Client: A loop glycine, with no side chain of its own, sits in the site on my target, a DUF5606 domain-containing protein from Bacteroidia. How does my antibody Fv meet it?

Target: MLKTILSISGKPGLYKLISQGKNMLIVESISADKKRFPAYGNEKIISLADIAMYTNDAEVPLCNVLDSMKTKENAAVATIDPKKATSEQLREYMAEVLPDFDRDRVHIADIKKLISWYNLLISNGITEFKAETEAEKEEVVAE

Starting Fv: VH: QVQLQESGPGLVKPSETLSLTCTVSGFSISYSTLHWVRQAPGKGLEWLGVIMLLGLTNYNTPFTSRLTISVDTSKNQFSLKLSSVTAADTAVYYCARAKAQVIRHWGQGTLVTVSS VL: EIVLTQSPDFQSVTPKEKVTITCRASQSVGNELHWYQQKPDQSPKLLIKHASVLSSGIPSRFSGSGSGTDFTLTINSLEAEDAATYYCQQNYSASLTFGQGTKLEIK

Structure prediction before any mutation:
């Protein structure tokens, strides 16, 4: 579930929401050491369930992009190395995962981050990327 | 489908507490990112604060001592309390919902006048 | 505190003309700069997100550009219904701020 998977600005990697305290969250590093610490409202904290990637027609929820990567890689870590791959190799990889991605708005750094996050999640046994309410959020139009 | 609606007293006396409720529909409030924004008559938009991730709050610095934002998930409501109000707190108050970290859906706003 | 300064504060414009509104941030906000339109007695409406991405249902005459500290909202061929106040807003910080607003009126 990506709702409880968090990115925190200024901190590398991803974090799992463990519990809430008095105006703070207890989060756990998605890593071998599984360190826990508090996160506060004055930090920029983003749930991965709230992230989307640009296509030429619409935004696609991150969970769908990660599911596409899982299918392509047979639920194994990605075969492309985001640190060594050329920009063109990264764009070619992205075109296989999300064929209609917006080449102007999706930067190389975003592709590298996507691959790194996928590898981190898969390596730590987080393989279910289901979006429970993402379709409602994406289809809602305020008028 | 997504709707937000502010409610509460339109008139509040100086030194008292301004209390507003935002009732939401068309989405689950539990993991939502929800803001309060106000606009004094003839003035610009002023961000008051946000509640997110099951009750985590962040308030605009001038309001940290007077502002409380809370959520009641069972009622699909979140609320604003602003204590010790003065005439400077007279404004239209908006509740709003962020989608992908960007404020997207706004309530219609409610005018609160602080007057004796 | 990230201060957003819009220019101009006010502009009287003729229909069909191109209108440009600028927003300058006191520090870099990357692409985390958004534009809102507010017509008289209405709630704000999201026009542009992430500097340049048009929100759903917004006419193509609106466009945005910029990154870092300098941002521009452009209205190509102004329509009468575009008379409104326009605000930029950043969420690069966990503490959101709005610009002071730019009011457009029709001549």
């Amino acid at each position: 579930m990506l709702k409880t998977i968090l990115s925190i600005s200024g901190k590398p990697g991803l974090y799992k929401l463990i519990s809430q305290g008095k105006n703070m969250l207890i989060v756990e590093s998605i890593s071998a050491d599984k360190k826990r610490f508090p996160a506060y409202g004055n930090e920029k904290i983003i749930s991965l369930a709230d992230i989307a990637m640009y296509t030429n027609d619409a935004e696609v929820p991150l969970c769908n992009v990660l599911d596409s990567m899982k299918t392509k890689e047979n639920a194994a870590v990605a075969t492309i190395d985001p640190k060594k791959a050329t920009s063109e190799q990264l764009r070619e990889y992205m075109a296989e995962v999300l064929p209609d991605f917006d080449r102007d708005r999706v930067h190389i750094a975003d592709i590298k981050k996507l691959i790194s996050w996928y590898n981190l999640l898969i390596s730590n046994g987080i393989t279910e990327f289901k979006a429970e309410t993402e379709a409602e959020k994406e289809e809602v139009v305020a008028e | 489908q997504v709707q937000l609606q502010e409610s509460g007293p339109g008139l509040v006396k100086p030194s008292e507490t301004l209390s507003l409720t935002c009732t939401v529909s068309g989405f689950s409030i539990s993991y939502s990112t929800l803001h309060w924004v106000r606009q004094a008559p003839g003035k610009g938009l002023e961000w008051l604060g946000v509640i997110m991730l099951l009750g985590l709050t962040n308030y605009n610095t001038p309001f940290t001592s007077r502002l409380t934002i809370s959520v009641d998930t069972s009622k699909n409501q979140f609320s604003l309390k602003l204590s010790s109000v003065t005439a400077a707190d007279t404004a239209v108050y908006y509740c709003a919902r962020a989608k992908a970290q960007v404020i997207r859906h706004w309530g219609q706003g409610t005018l609160v006048t602080v007057s004796s | 505190e990230i201060v957003l300064t819009q220019s101009p504060d006010f502009q009287s414009v003729t229909p069909k003309e191109k209108v440009t509104i600028t927003c300058r941030a006191s520090q870099s906000v990357g692409n985390e700069l958004h534009w809102y339109q507010q017509k008289p007695d209405q709630s704000p409406k999201l026009l542009i997100k992430h500097a340049s991405v048009l929100s759903s249902g917004i006419p193509s005459r609106f466009s945005g550009s910029g990154s870092g500290t300098d941002f521009t909202l452009t209205i190509n061929s102004l329509e009468a219904e575009d008379a409104a106040t326009y605000y930029c807003q950043q969420n690069y910080s966990a503490s959101l701020t709005f610009g002071q607003g730019t009011k457009l009126e029709i001549k």

Consultant: VH L56 and N58 rest against that glycine, G41, while VL reaches target N42, K44, Y54 and E59. Numbering runs sequentially along each chain. Every structure and effect here comes from comparing computed models, not from measurement. Each trial is judged against the baseline, the best design so far.

Client: Would VH H105Y count as affinity-maturing?

Consultant: No, predicted affinity stays flat. Neither histidine nor tyrosine keeps hold of the target from this CDR-H3 position.

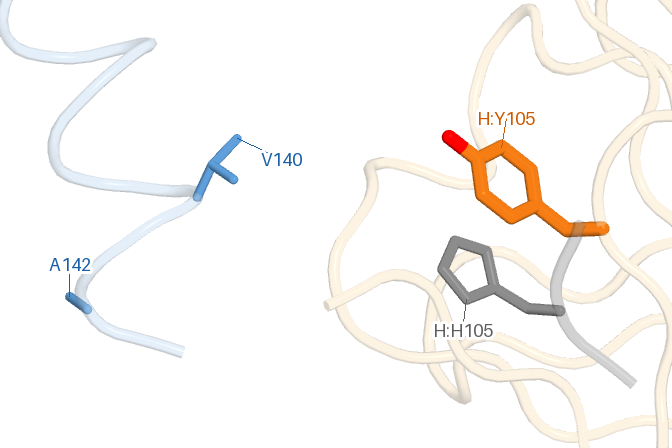
VH H105Y is shown near target V140 and A142, with the old side chain gray, the new one orange and target residues blue. The close-ups each come from a single predicted structure, whose polar contacts are dashed; some don't hold up in repeat predictions, and the text doesn't count them.

Client: Does VH L56D improve binding?

Consultant: No, it is a large predicted regression. This CDR-H2 leucine lies against target M24, L25, Y40 and G41, whereas the aspartate variant cannot be placed reliably. Burying a charge in that mostly nonpolar patch is probably costly.

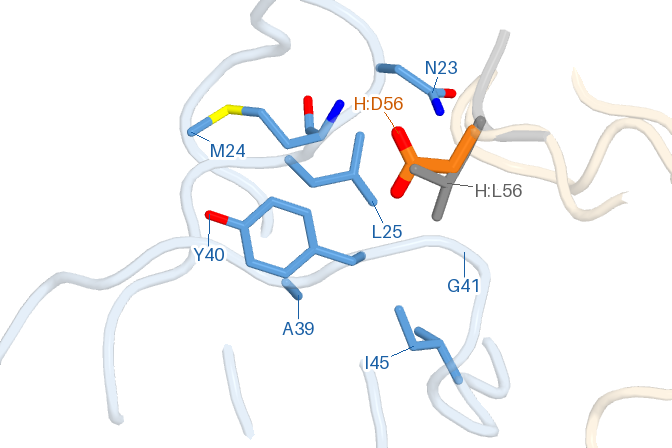
VH L56D is overlaid on the earlier design's pose, beside target M24, L25, Y40 and G41.

Client: What happens if I introduce VH R97K?

Consultant: Binding is expected to stay put. The replacement preserves the positive charge in CDR-H3, and neither residue steadily engages the target.

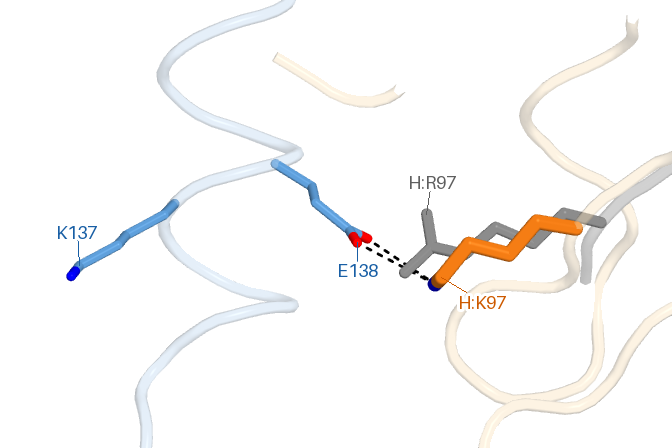
VH R97K is shown with target K137 and E138.

Client: Tell me if VH H105W compromises binding.

Consultant: No, modelled binding is intact, though no better. Even this larger ring finds no lasting contact, so the starting design remains the baseline.

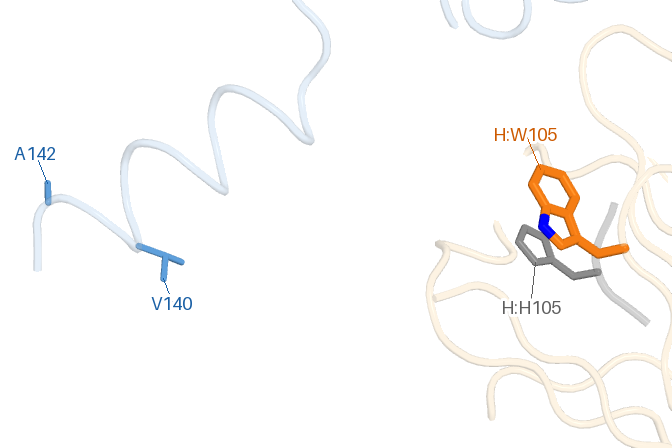
VH H105W is shown with target V140 and A142.

Client: What's the outcome of VL E32W?

Consultant: A reduction in predicted binding. The CDR-L1 glutamate only grazes target K44, while tryptophan presses against it. Losing a negative charge near that lysine may outweigh the added contact.

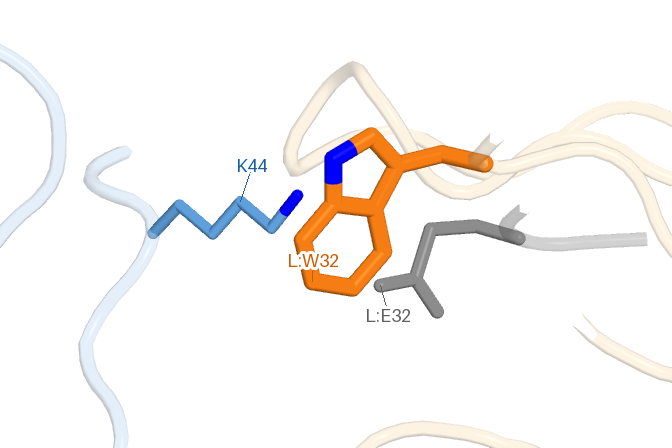
VL E32W is shown with target K44.

Client: Is VH M52Y with VL V53A an upgrade over the baseline?

Consultant: Yes, a predicted upgrade, and both replacements carry forward. In CDR-H2, methionine hardly reaches target G41. Tyrosine packs against G41 and I45 and hydrogen-bonds to the backbone of G41 and E43, plausibly because glycine leaves the loop's backbone accessible.

In CDR-L2, the smaller alanine keeps valine's contact with target Y54 and adds R105. Hydrogen bonds also appear from VH Q101 to target D50, VL S52 to target R105, and VL Y92 to target K44. Because the replacements arrive together, neither earns sole credit.

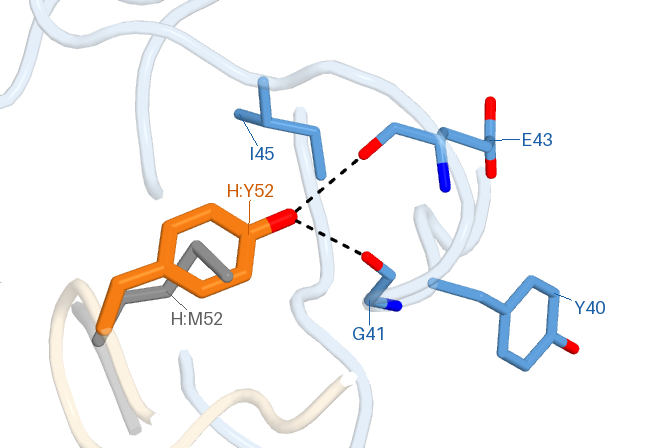
VH M52Y is shown with target Y40, G41, E43 and I45.

Client: Would VH L53F mature affinity?

Consultant: No, it sharply erodes predicted affinity. Leucine fits against target L25 and I45, but phenylalanine meets L6 instead. Neighbouring VH Y52 also loses its hydrogen bonds to the loop and its contact with target I45. The ring seems a poor fit for leucine's space.

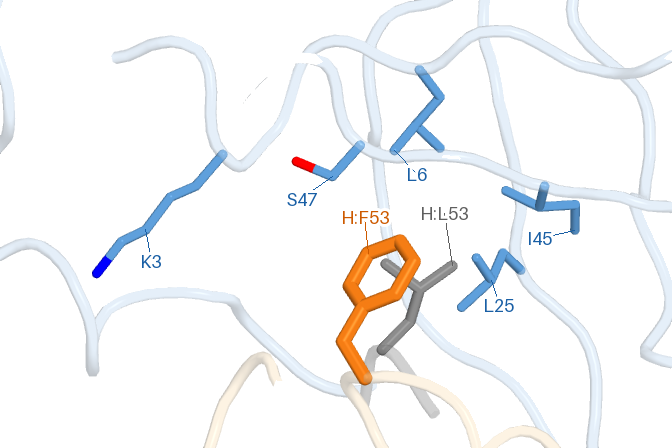
VH L53F is shown with target L6, L25 and I45.

Client: Does VH S28G with VL S56T represent an improvement?

Consultant: No, computed binding is neither better nor worse. Glycine gives up only the VH serine's faint touch on target A135 and E139, and VL position 56 has no stable contact either way.

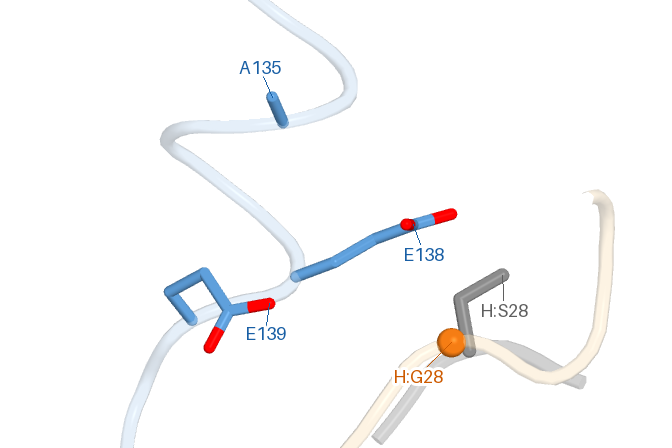
VH S28G is shown with target A135, E138 and E139.

Client: Suppose I introduce VH Y52Q and VH L56H together. What happens?

Consultant: Predicted binding decreases greatly. Glutamine bonds to the backbone of target I45 in place of tyrosine's bonds to G41 and E43. Histidine keeps target M24, L25 and Y40 but loses G41. VH L53 also comes off target L25 and I45, and VH T57 loses its backbone bond to target N23. The wider CDR-H2 fit appears disturbed, though the blame can't be divided.

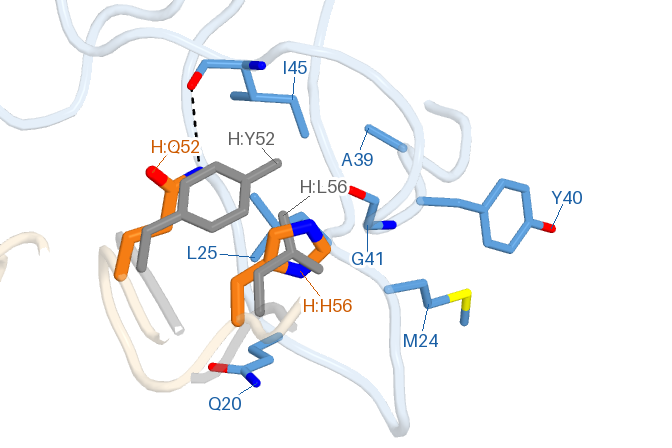
VH Y52Q and L56H are shown with target M24, L25, Y40, G41 and I45.

Client: Does VL N31Y compromise binding?

Consultant: It doesn't; it is predicted to strengthen it, and joins the baseline. The CDR-L1 asparagine has no steady partner, whereas tyrosine lies against target H107. The longer, aromatic side chain probably spans a gap that asparagine cannot.

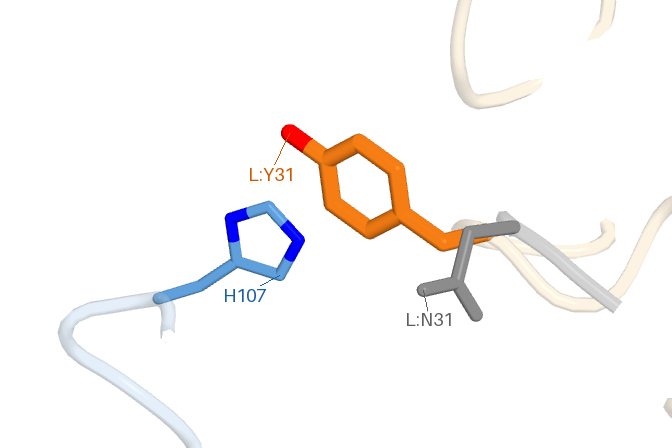
VL N31Y is shown with target H107.

Client: What comes of pairing VH R97K with VL Y31S?

Consultant: A reduction in modelled binding. Serine loses tyrosine's contact with target H107, while VH position 97 just brushes target E139 either way. Packing also disappears between VH R104 and target E143, and between VL A94 and target K44. Since VH R97K alone is neutral in the starting design, the missing ring is the likelier cause.

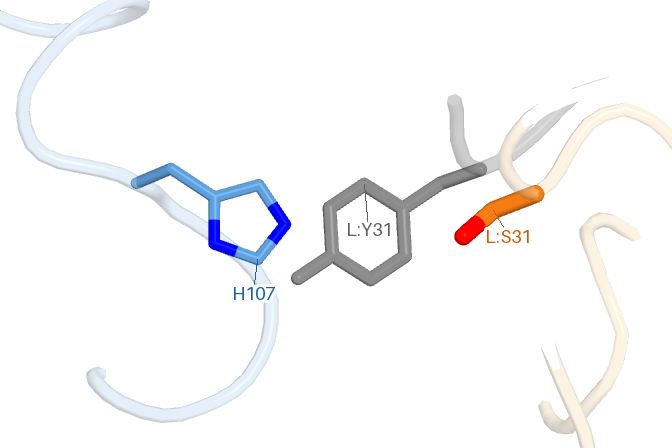
VL Y31S is shown with target H107.

Client: Is VL S56R with VL A94G an upgrade?

Consultant: No, a predicted downgrade. Arginine merely trades serine's glancing contact with target E143 for one with A142. Glycine removes the CDR-L3 methyl group and most of the contact with target K44, and VH R104 stops packing against target E143. A new salt bridge from VL E32 to target K44 apparently doesn't compensate. This trial isolates neither replacement.

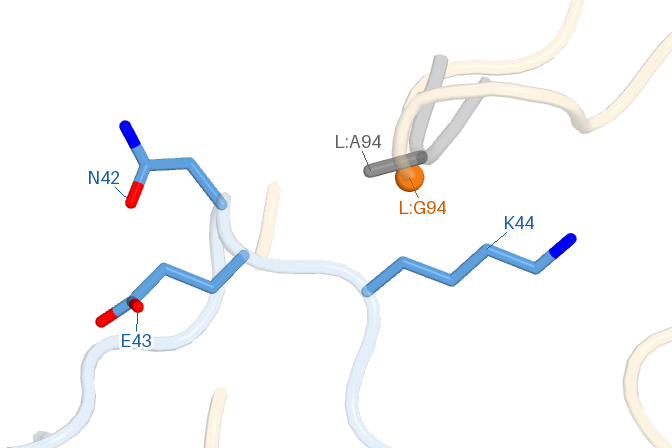
VL A94G is shown with target N42, E43 and K44.

Client: Would VL Y92F be an affinity-maturing change?

Consultant: No, computed affinity stays level. Both residues make the backbone hydrogen bond with target K44, suggesting that the hydroxyl is dispensable. The baseline keeps tyrosine.

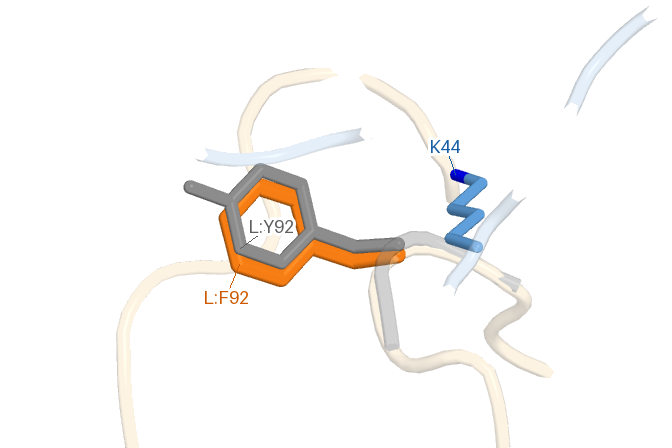
VL Y92F is shown with target K44.

Client: Is the VH L53M variant an improvement?

Consultant: No, a predicted regression. Methionine leaves target L25 and I45 and only skims K3 and S47. Hydrogen bonds from VH K99 to target E139 and from VH Q101 to target D50 go too. Alongside the phenylalanine result, this suggests that leucine's branched shape matters beyond its hydrophobicity.

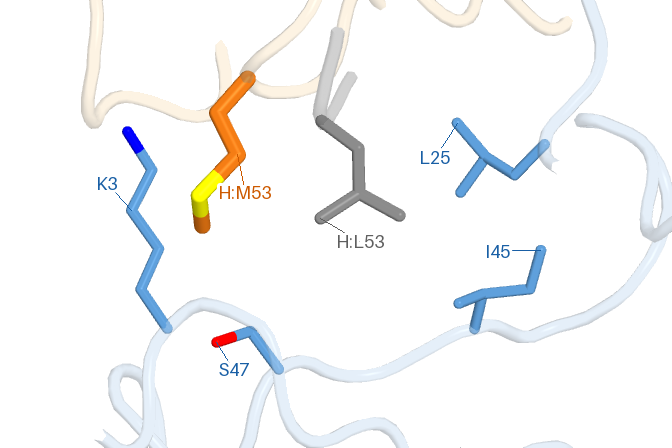
VH L53M is shown with target K3, L25, I45 and S47.

Client: What happens if I make VH S28G alone?

Consultant: Predicted binding stays put. The serine's marginal contact with target E139 vanishes. Elsewhere, VH L53 picks up target L6 and VH R104 loses its packing on target E143, with little net effect.

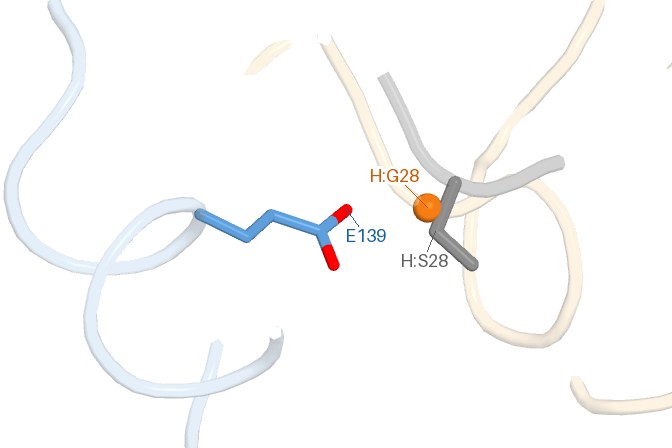
VH S28G is shown with target E139.

Client: Tell me whether VH Y31W compromises binding.

Consultant: It doesn't; modelled binding strengthens, and this becomes the baseline. The CDR-H1 tyrosine rests on target K3, and tryptophan keeps that contact while adding L17. Its broader ring likely covers more nonpolar surface.

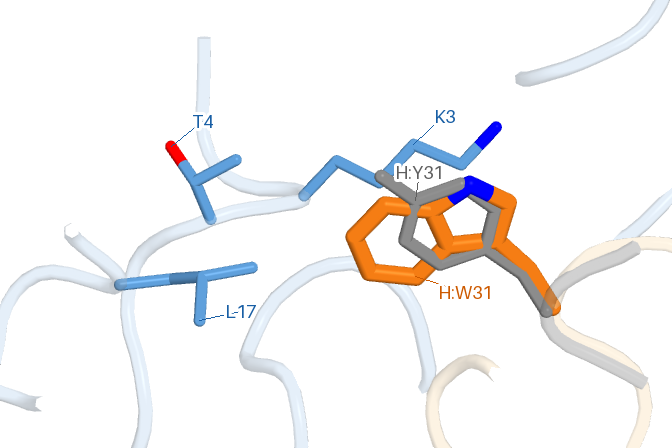
VH Y31W is shown with target K3, T4 and L17.

Client: What's the binding outcome of VH L54Y?

Consultant: A predicted reduction. Leucine sits against target Q20, whereas tyrosine moves to L6, L25, I45 and S47 and bonds to the I45 backbone. Meanwhile, VH W31 loses target L17, and VH Y52 loses its bond and packing with target G41. The new contacts seem to come at the expense of more useful ones.

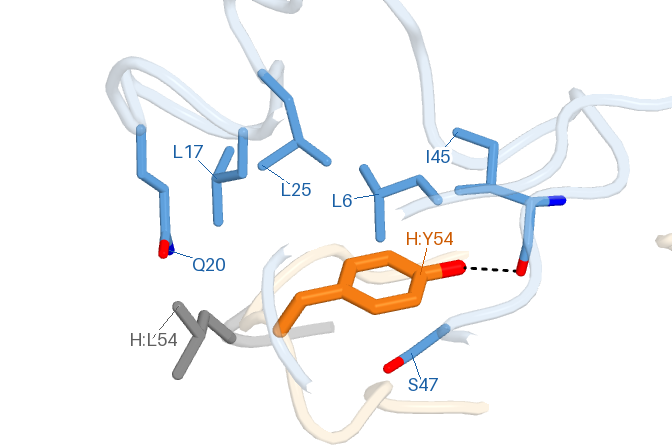
VH L54Y is shown with target L6, L17, Q20, L25, I45 and S47.

Client: Which design is best overall?

Consultant: The one carrying VH Y31W and M52Y with VL N31Y and V53A. It is predicted to bind far better than the start, and its interface is modelled with confidence.

Its sequence: VH: QVQLQESGPGLVKPSETLSLTCTVSGFSISWSTLHWVRQAPGKGLEWLGVIYLLGLTNYNTPFTSRLTISVDTSKNQFSLKLSSVTAADTAVYYCARAKAQVIRHWGQGTLVTVSS VL: EIVLTQSPDFQSVTPKEKVTITCRASQSVGYELHWYQQKPDQSPKLLIKHASALSSGIPSRFSGSGSGTDFTLTINSLEAEDAATYYCQQNYSASLTFGQGTKLEIK

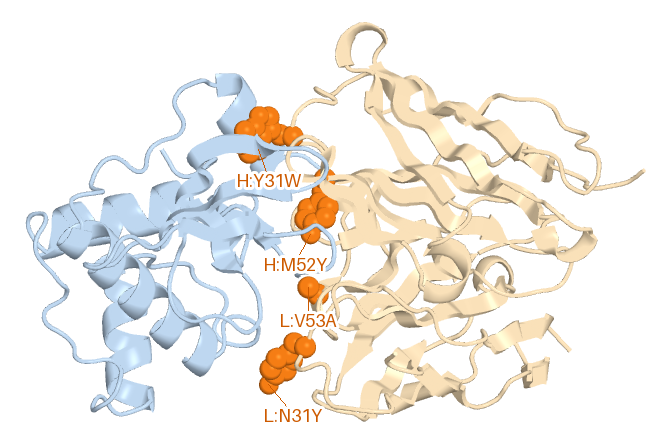
The whole final complex shows the target in pale blue and the binder in pale orange, with side chains that differ from the start as orange spheres.

Client: So what does this target want from a binder?

Consultant: The predictions favor a closely fitted CDR-H2, with tyrosine at VH 52 bonding to the backbone of target G41 and E43, and leucines at VH 53, 54 and 56 covering target Q20, M24, L25 and I45. They also favor aromatic rings that extend the interface: tryptophan at VH 31 for target K3 and L17, and tyrosine at VL 31 for target H107. Alanines at VL 53 and 94 fit, though neither is tested alone.

Polar contacts complete the modelled interface. VH T57 bonds to target N23, VH A100 and Q101 to target D50, and VL N91 and Y92 to target K44. VL K49 forms salt bridges with target E59 and E143, and VH R104 also pairs with E143.

The predictions argue against aspartate at VH 56, phenylalanine or methionine at VH 53, tyrosine at VH 54 and tryptophan at VL 32. Extra bulk appears to pay where it reaches fresh surface while leaving existing packing and charge pairing intact.